# Side-chain swaps in a nanobody against a beta-lactamase hydrolase-like protein

The target is a beta-lactamase hydrolase-like protein from Alphaproteobacteria.

Target sequence: MQDIKHITPDFAVSPQIAPVQLAELKAAGFTTVICNRPDHEDAGQPSFAEIKAAAQASGLEALHIPVTPGQTTKYDVVAFDTAVTTAQGKVLAYCRTGARAQSLFAAIRG

Starting nanobody, numbered sequentially along the chain: DVQLVESGGGLVQPGGSLRLSCAASESTLSIYMVAWYRQGPGEQRELVAVIFTDGDTIYADSVKGRFTISRDNAKNMVYLLMSNLRPEDTAVYYCNRGYGSPWGQGTQVTVSS

Predicted complex (target, then binder):
Amino acid sequence: MQDIKHITPDFAVSPQIAPVQLAELKAAGFTTVICNRPDHEDAGQPSFAEIKAAAQASGLEALHIPVTPGQTTKYDVVAFDTAVTTAQGKVLAYCRTGARAQSLFAAIRG
Amino acid sequence: DVQLVESGGGLVQPGGSLRLSCAASESTLSIYMVAWYRQGPGEQRELVAVIFTDGDTIYADSVKGRFTISRDNAKNMVYLLMSNLRPEDTAVYYCNRGYGSPWGQGTQVTVSS
Repeated sequence: MQDIKHITPDFAVSPQIAPVQLAELKAAGFTTVICNRPDHEDAGQPSFAEIKAAAQASGLEALHIPVTPGQTTKYDVVAFDTAVTTAQGKVLAYCRTGARAQSLFAAIRG
Repeated sequence: DVQLVESGGGLVQPGGSLRLSCAASESTLSIYMVAWYRQGPGEQRELVAVIFTDGDTIYADSVKGRFTISRDNAKNMVYLLMSNLRPEDTAVYYCNRGYGSPWGQGTQVTVSS
């Protein structure tokens, strides 16, 4: 099971999730998942397309904002800020460990 | 956090111009990334433009070349200069300083002949 780290009541981070977990996330009250991993970062990594399909099947919005570690751009920060700030409910952002997602969140809080 | 106050909207003909203003009374905007969003009838809010603390800007593709976001730190203001307006720019416009800040009431821009 993935360890979800709740940063605020409406925003959480986690390590990589599996497609089968999207129904569980919906039941837990999430409305949006954000993938901060480029595809093919690790062998056996679910693609964003697989996560998006599972999210749609469970009634979640899925967004892809891939960030290469150590190479965050201002465009990535804006995309992340827009996604989190306009979300209609709880947001889960994930990457390999959750660290990239947490760093992006820290950047949008000033 | 204190919500920001938008102003400067109005009714304008296609091709016209407006300048929107974004003000805060109890917080200093110069230390924040500030963005303009808009929400058309029956639509979700969408990003329009962003200004960073260092003055760099990012624009949505739909408004590049027509809109200019700017910041006046001495007046604690952020502006959106909208030129060559089109009917599809009709929306309520909001400014926001990021996650955790409440949305203001917005300012209506209506572009029609």

None of these binders was made or assayed, so every structure and outcome is a computed prediction.

## Round 1: F52Y

The binder's Phe52, in CDR2, rests against Lys74 and Val78 on a target helix. With tyrosine there, the design ranks far worse. No reliable binding pose emerges, perhaps because the added hydroxyl finds neither room nor a polar partner in this setting.

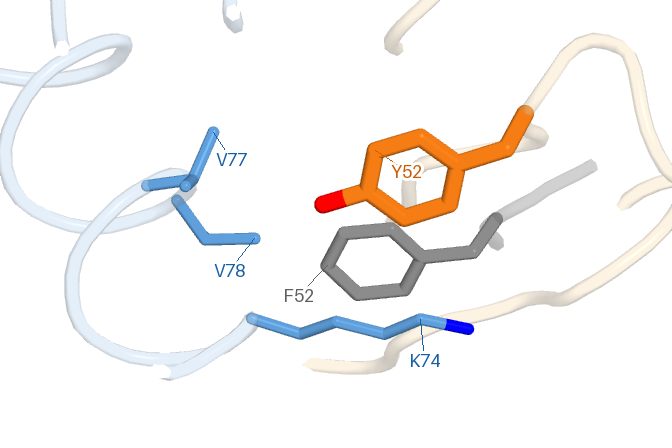
F52Y beside target Lys74, Val77 and Val78, with the old side chain in gray, the new one in orange and target residues in blue. Only one of the repeated predictions is pictured each time, with dashes for its possible hydrogen bonds; only those that persist from model to model count as bonds in the text.

## Round 2: D56N

Asp56, also in CDR2, forms a salt bridge with the target's Lys74. Swapping it for neutral asparagine gives a poorer predicted binder. Asn56 only grazes the lysine, while the binder's Tyr99 and Trp103 lose their packing against target Thr8 and Thr86, respectively. The amide probably gives up the charge attraction without offering anything in return.

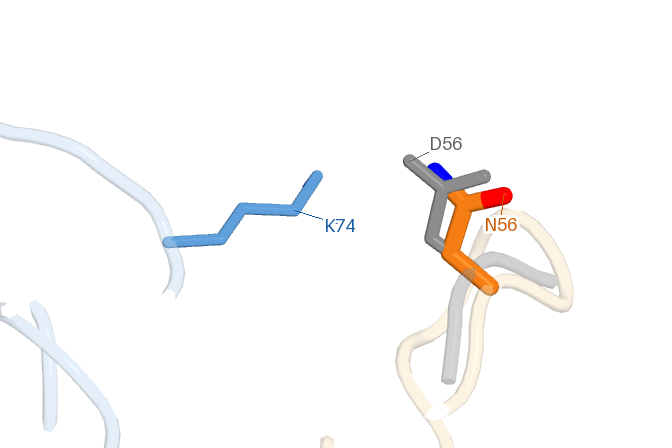
D56N with target Lys74.

## Round 3: D56Y

Tyrosine now replaces the binder's Asp56, the partner of target Lys74. The design ranks about level with the start, which remains the running best. Tyr56 lies against the lysine, suggesting that a ring along its hydrocarbon stem can make up for the lost salt bridge.

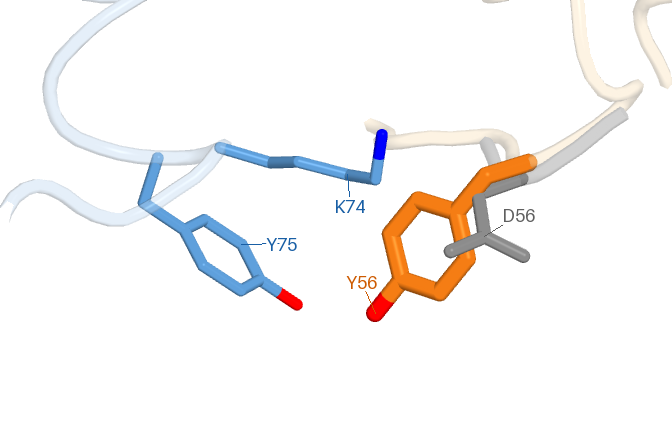
D56Y with target Lys74 and Tyr75.

## Round 4: M33V

Met33, in CDR1, touches the target's Val77 and Asp81. The valine variant is superior by the score and becomes the running best.

Val33 itself only brushes target Val78. Elsewhere, the binder's Phe52 and Asp56 reach target Tyr75, by packing and a hydrogen bond respectively, and binder Gln44 meets target Gln88. Some contacts go, including the hydrogen bond from binder Tyr99 to target Thr8. The shorter side chain may let the surfaces settle together differently, though the contacts give no clear explanation.

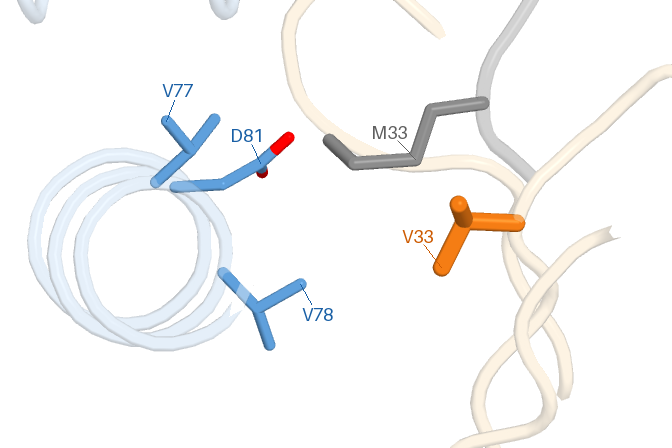
M33V with target Val77, Val78 and Asp81.

## Round 5: F52Y

Tyrosine is tried at position 52 with Val33 in place, where the binder's Phe52 contacts target Lys74, Tyr75 and Val78. Predicted binding is far weaker than for the running best, and the complex cannot be modelled with confidence. Shortening residue 33 apparently does nothing to accommodate the hydroxyl.

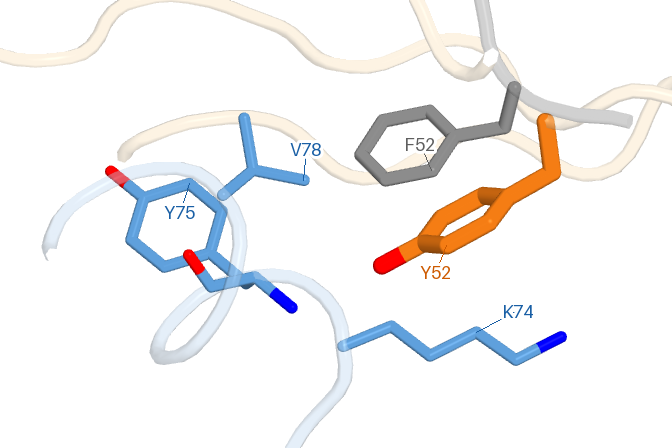
F52Y with target Lys74, Tyr75 and Val78.

## Round 6: V50T/D54A

Two CDR2 residues change: Val50, which sits against target Val78, and Asp54, which forms a salt bridge with target Lys74. The variant ranks far worse and has no dependable pose. One swap puts a hydroxyl into a hydrophobic contact and the other removes a charge pair, so either or both could be responsible.

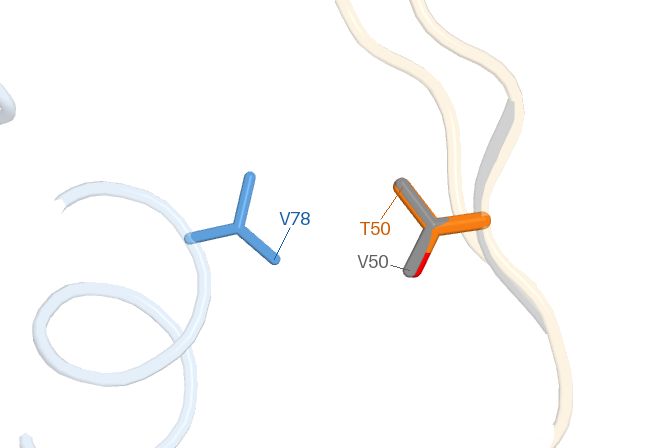
V50T with target Val78, the variant laid onto the earlier design's pose.

## Round 7: V50M

Here the binder's Val50 alone changes, to methionine, at its contact with target Val78. The result is a much poorer predicted binder, whose placement on the target is uncertain. Since methionine is also hydrophobic, the site probably depends on valine's compact shape.

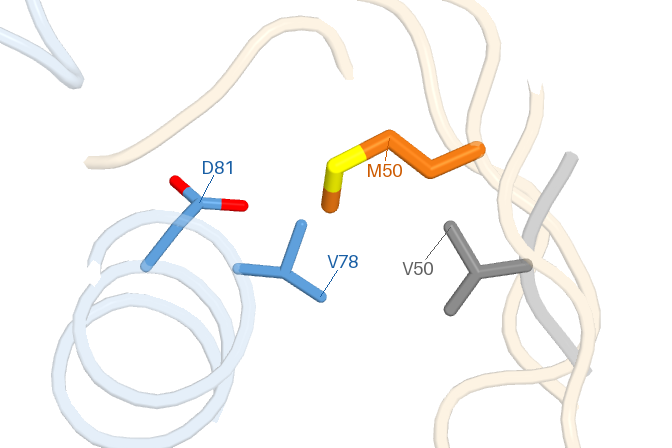
V50M with target Val78 and Asp81.

## Round 8: Y32S/F52Y

Tyr32, in CDR1, makes no lasting contact with the target, while binder Phe52 touches target Lys74, Tyr75 and Val78. Together the swaps are far inferior by the score, and no convincing pose is found. F52Y alone does the same on this background, so Ser32 offers no rescue.

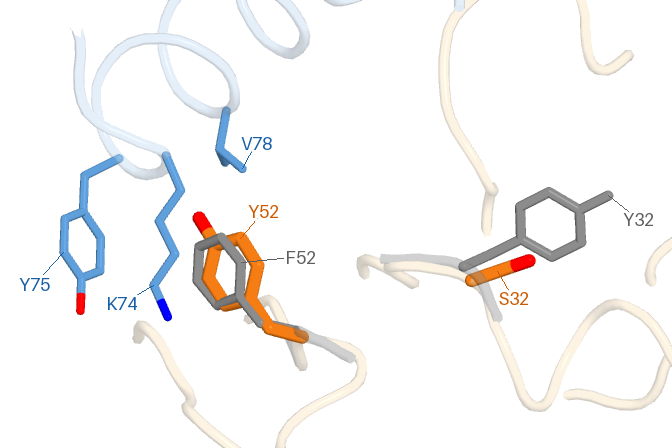
Y32S/F52Y with target Lys74, Tyr75 and Val78, the variant laid onto the earlier design's pose.

## Round 9: Y99R

Tyr99, in CDR3, nestles among the target's Val84, Phe105, Ile108 and Arg109, with backbone hydrogen bonds to Asp81 and Thr85. With arginine in its place, predicted binding is much weaker.

Arg99 keeps the bond to target Asp81 and the contact with Ile108, and adds a hydrogen bond to the backbone of Ala107. It no longer lies against Val84, Phe105 or Arg109. A flexible, charged side chain seems a poor substitute for a ring on this largely hydrophobic patch.

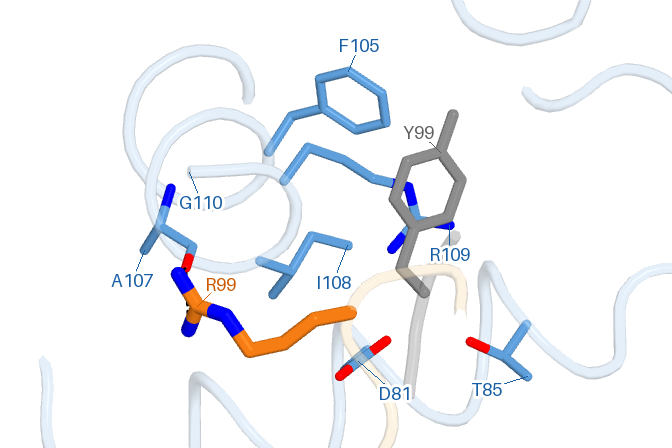
Y99R with target Asp81, Thr85, Phe105 and Ala107 through Gly110.

## Round 10: Y32S/V33K

Both swaps fall in CDR1, where Tyr32 has no steady target partner and Val33 just reaches target Val78. The design ranks better, and both are carried into the new running best.

Lys33 lays its stem against target Val78 and forms a salt bridge with Asp81, and binder Ile58 also gains contact with Val78. Ser32 stays clear of the target. Lysine suits a hydrophobic spot next to an acid and is the likelier contributor, but the two swaps are not separated here.

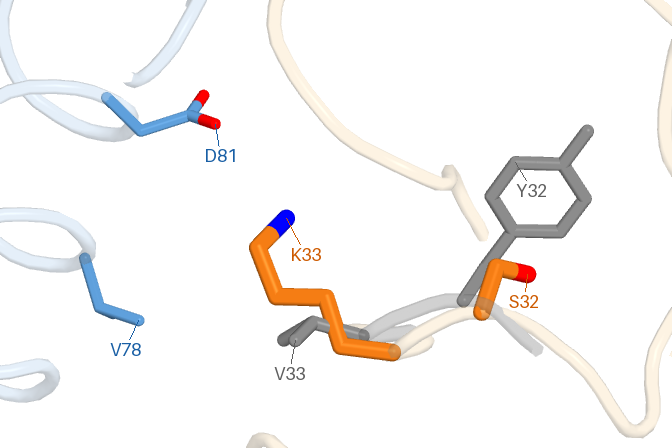
Y32S/V33K with target Val78 and Asp81.

## Round 11: D54F

Phenylalanine replaces the binder's Asp54, which is paired with target Lys74. By the score, this variant is far inferior. Phe54 leans on the lysine, but binder Phe52 and Asp56 lose their packing against it, and binder Gln44 loses a hydrogen bond to the backbone of target Thr86. The ring probably costs the charge pair and crowds its neighbors as well.

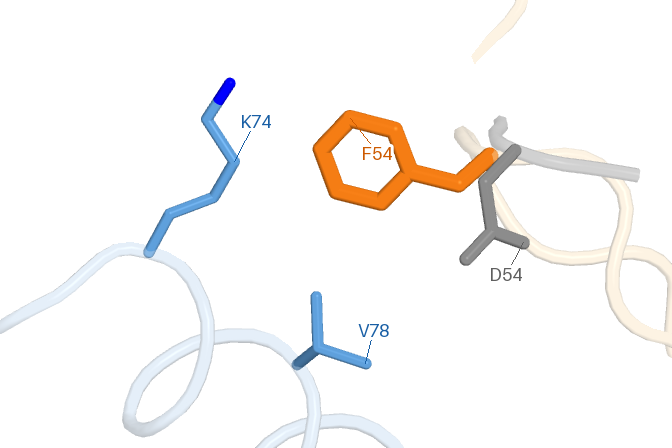
D54F with target Lys74 and Val78, the old binder laid onto the new pose.

## Round 12: K33P/Y99W

The binder's Lys33 engages target Val78 and Asp81, and its Tyr99 covers the patch around target Val84 and Phe105. Proline and tryptophan at these sites make a far poorer predicted binder, with no trustworthy pose. Proline cannot form the salt bridge and restricts the backbone, while tryptophan may be too bulky. Their effects cannot be told apart.

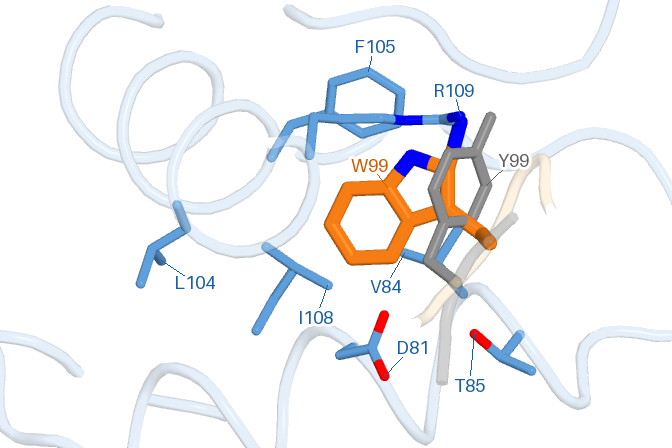
Y99W with target Asp81, Val84, Thr85, Leu104, Phe105, Ile108 and Arg109.

## Round 13: F52Y

The binder's Phe52, touching target Lys74 and Val78, is swapped for tyrosine in a design that now carries Ser32 and Lys33. Predicted binding is far stronger, and this becomes the running best.

The nanobody shifts its pose. Tyr52 lies against Arg109 in the target's C-terminal loop. Binder Lys33 keeps its salt bridge to target Asp81, gains a hydrogen bond to the Arg109 backbone and contacts both Arg109 and Gly110. Binder Asp54 and Asp56 now pair with Arg109 as well, while binder Gln44 leaves target Gln88.

This design differs from the round 8 variant only in having lysine instead of valine at position 33. Lys33 therefore appears to support an arrangement in which the tyrosine ring has an arginine to rest on, a common favorable pairing.

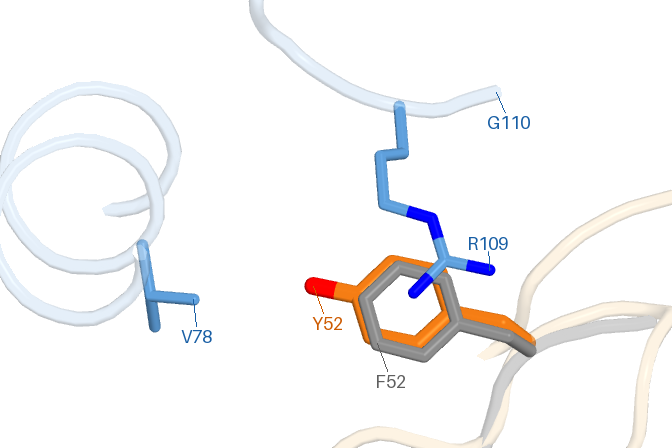
F52Y with target Val78, Arg109 and Gly110, the old binder laid onto the new pose.

## Round 14: N96E/Y99K

In CDR3, Asn96 lightly touches target Thr85. Its neighbor Tyr99 contacts target Val84 and Phe105, hydrogen-bonds to Thr8 and makes a backbone hydrogen bond to Thr85. The doubly swapped design ranks far worse.

The pose moves, and the binder's Glu96 and Tyr37 hydrogen-bond to target Thr82. However, Lys99 finds no steady partner, and binder Lys33 loses target Arg109 and Gly110. Removing the aromatic anchor is a plausible cause, although Glu96 may share the blame.

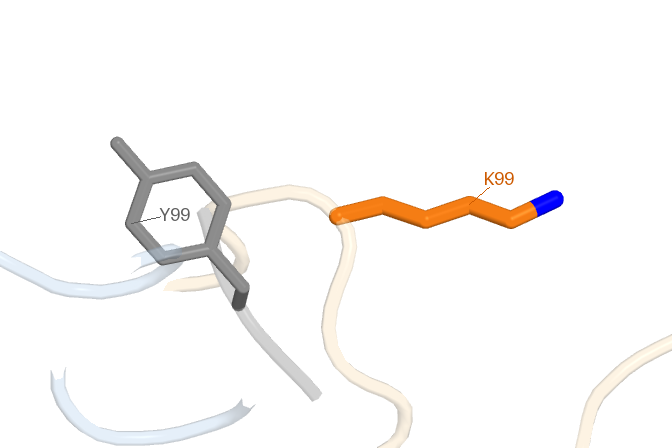
Y99K, with the old binder laid onto the new pose and no target residue close enough to be drawn.

## Round 15: K33W/Y99L

The binder's Lys33 links target Asp81 with Arg109 and Gly110, and its Tyr99 spans target Thr8, Val84, Thr85 and Phe105. With tryptophan and leucine, predicted binding is far weaker and the model settles on no credible pose. Tryptophan lacks lysine's charge and leucine lacks tyrosine's ring and hydroxyl, so either loss could matter.

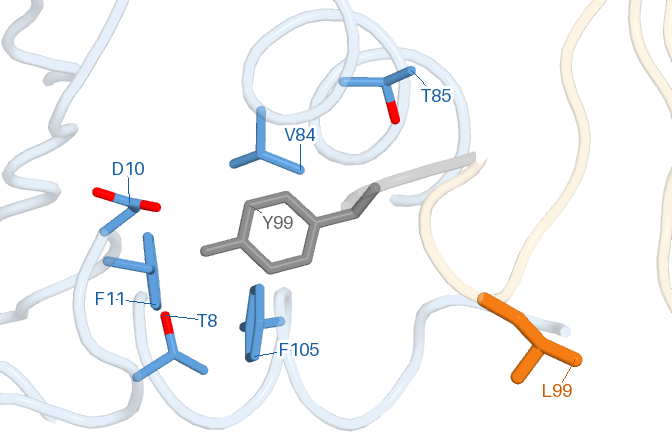
Y99L with target Thr8, Asp10, Phe11, Val84, Thr85 and Phe105, the variant laid onto the earlier design's pose.

## Round 16: Y99G

Glycine removes the side chain of binder Tyr99, which meets target Thr8, Val84 and Phe105. This is a much poorer predicted binder than the running best.

Gly99 only skims the target, and the pose shifts. Binder Lys33 rearranges against target Ile108 and Arg109 and loses Gly110, while binder Gln44 gives up its hydrogen bond to target Glu61. As a lone swap, this supports the view that the tyrosine side chain anchors the interface.

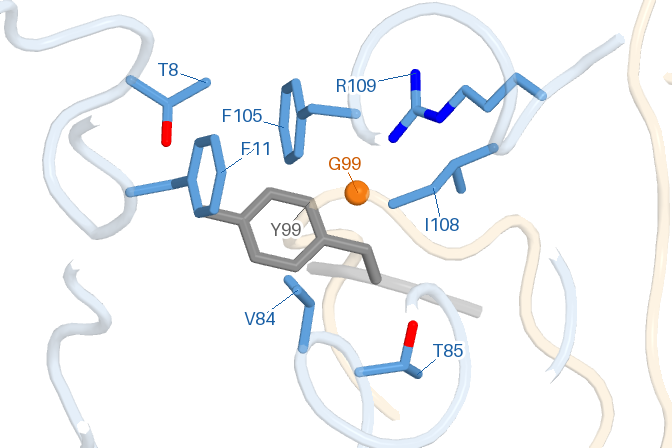
Y99G with target Thr8, Phe11, Val84, Thr85, Phe105, Ile108 and Arg109.

## Round 17: D56E

The binder's Asp56, salt-bridged to target Arg109, is lengthened to glutamate. Predicted binding is essentially unchanged, and the running best keeps its aspartate. Glu56 pairs with both Lys74 and Arg109 on the target, and binder Gln44 gains a hydrogen bond to target Gln88, but binder Ile58 loses target Val78. The gains and the loss may roughly cancel.

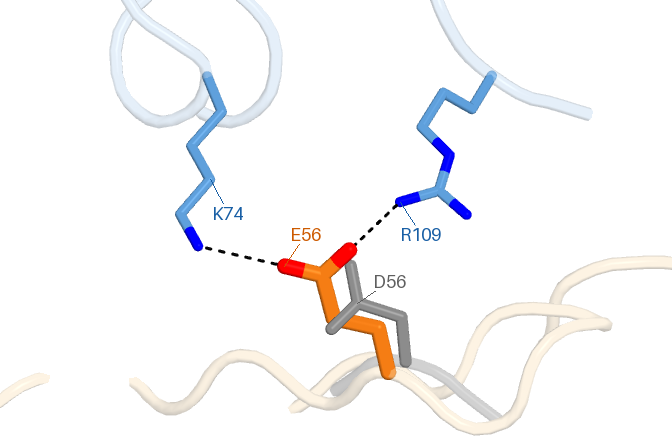
D56E with target Lys74 and Arg109.

## What the predictions favor

The best design overall comes from round 13 and carries Y32S/M33K/F52Y relative to the start. It ranks far better than the starting nanobody, and its interface is predicted with confidence.

Final sequence: DVQLVESGGGLVQPGGSLRLSCAASESTLSISKVAWYRQGPGEQRELVAVIYTDGDTIYADSVKGRFTISRDNAKNMVYLLMSNLRPEDTAVYYCNRGYGSPWGQGTQVTVSS

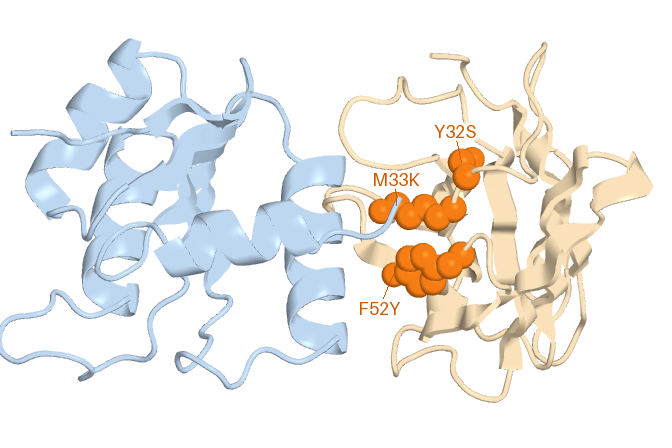
The final complex, with the target in pale blue, the binder in pale orange and the side chains that differ from the start as orange spheres.

The predictions favor a binder that lies along the target's helix from Lys74 to Thr86 and also holds its C-terminal loop. Lysine at binder position 33 joins the two by pairing with target Asp81 and hydrogen-bonding to the Arg109 backbone. Tyrosine at 52 rests against that arginine, with aspartates at 54 and 56 matching its charge. Tyrosine at 99 covers target Val84 and Phe105 and hydrogen-bonds to Thr8.

Supporting contacts come from binder Ile58, against target Lys74, Tyr75 and Val78, and from the framework. There Tyr37, Arg45, Leu47 and Trp103 cover the target's Thr82, Thr85 and Thr86 between them, and Gln44 bonds to target Glu61. These binder positions were never varied.

On the binder, the predictions argue against replacing Tyr99 or Lys33, or using Tyr52 without Lys33. In the earlier pose, they also disfavor methionine at 50, phenylalanine at 54 and asparagine at 56. Position 56 is otherwise forgiving, accepting tyrosine in that pose and glutamate in the final one, with no predicted gain from either.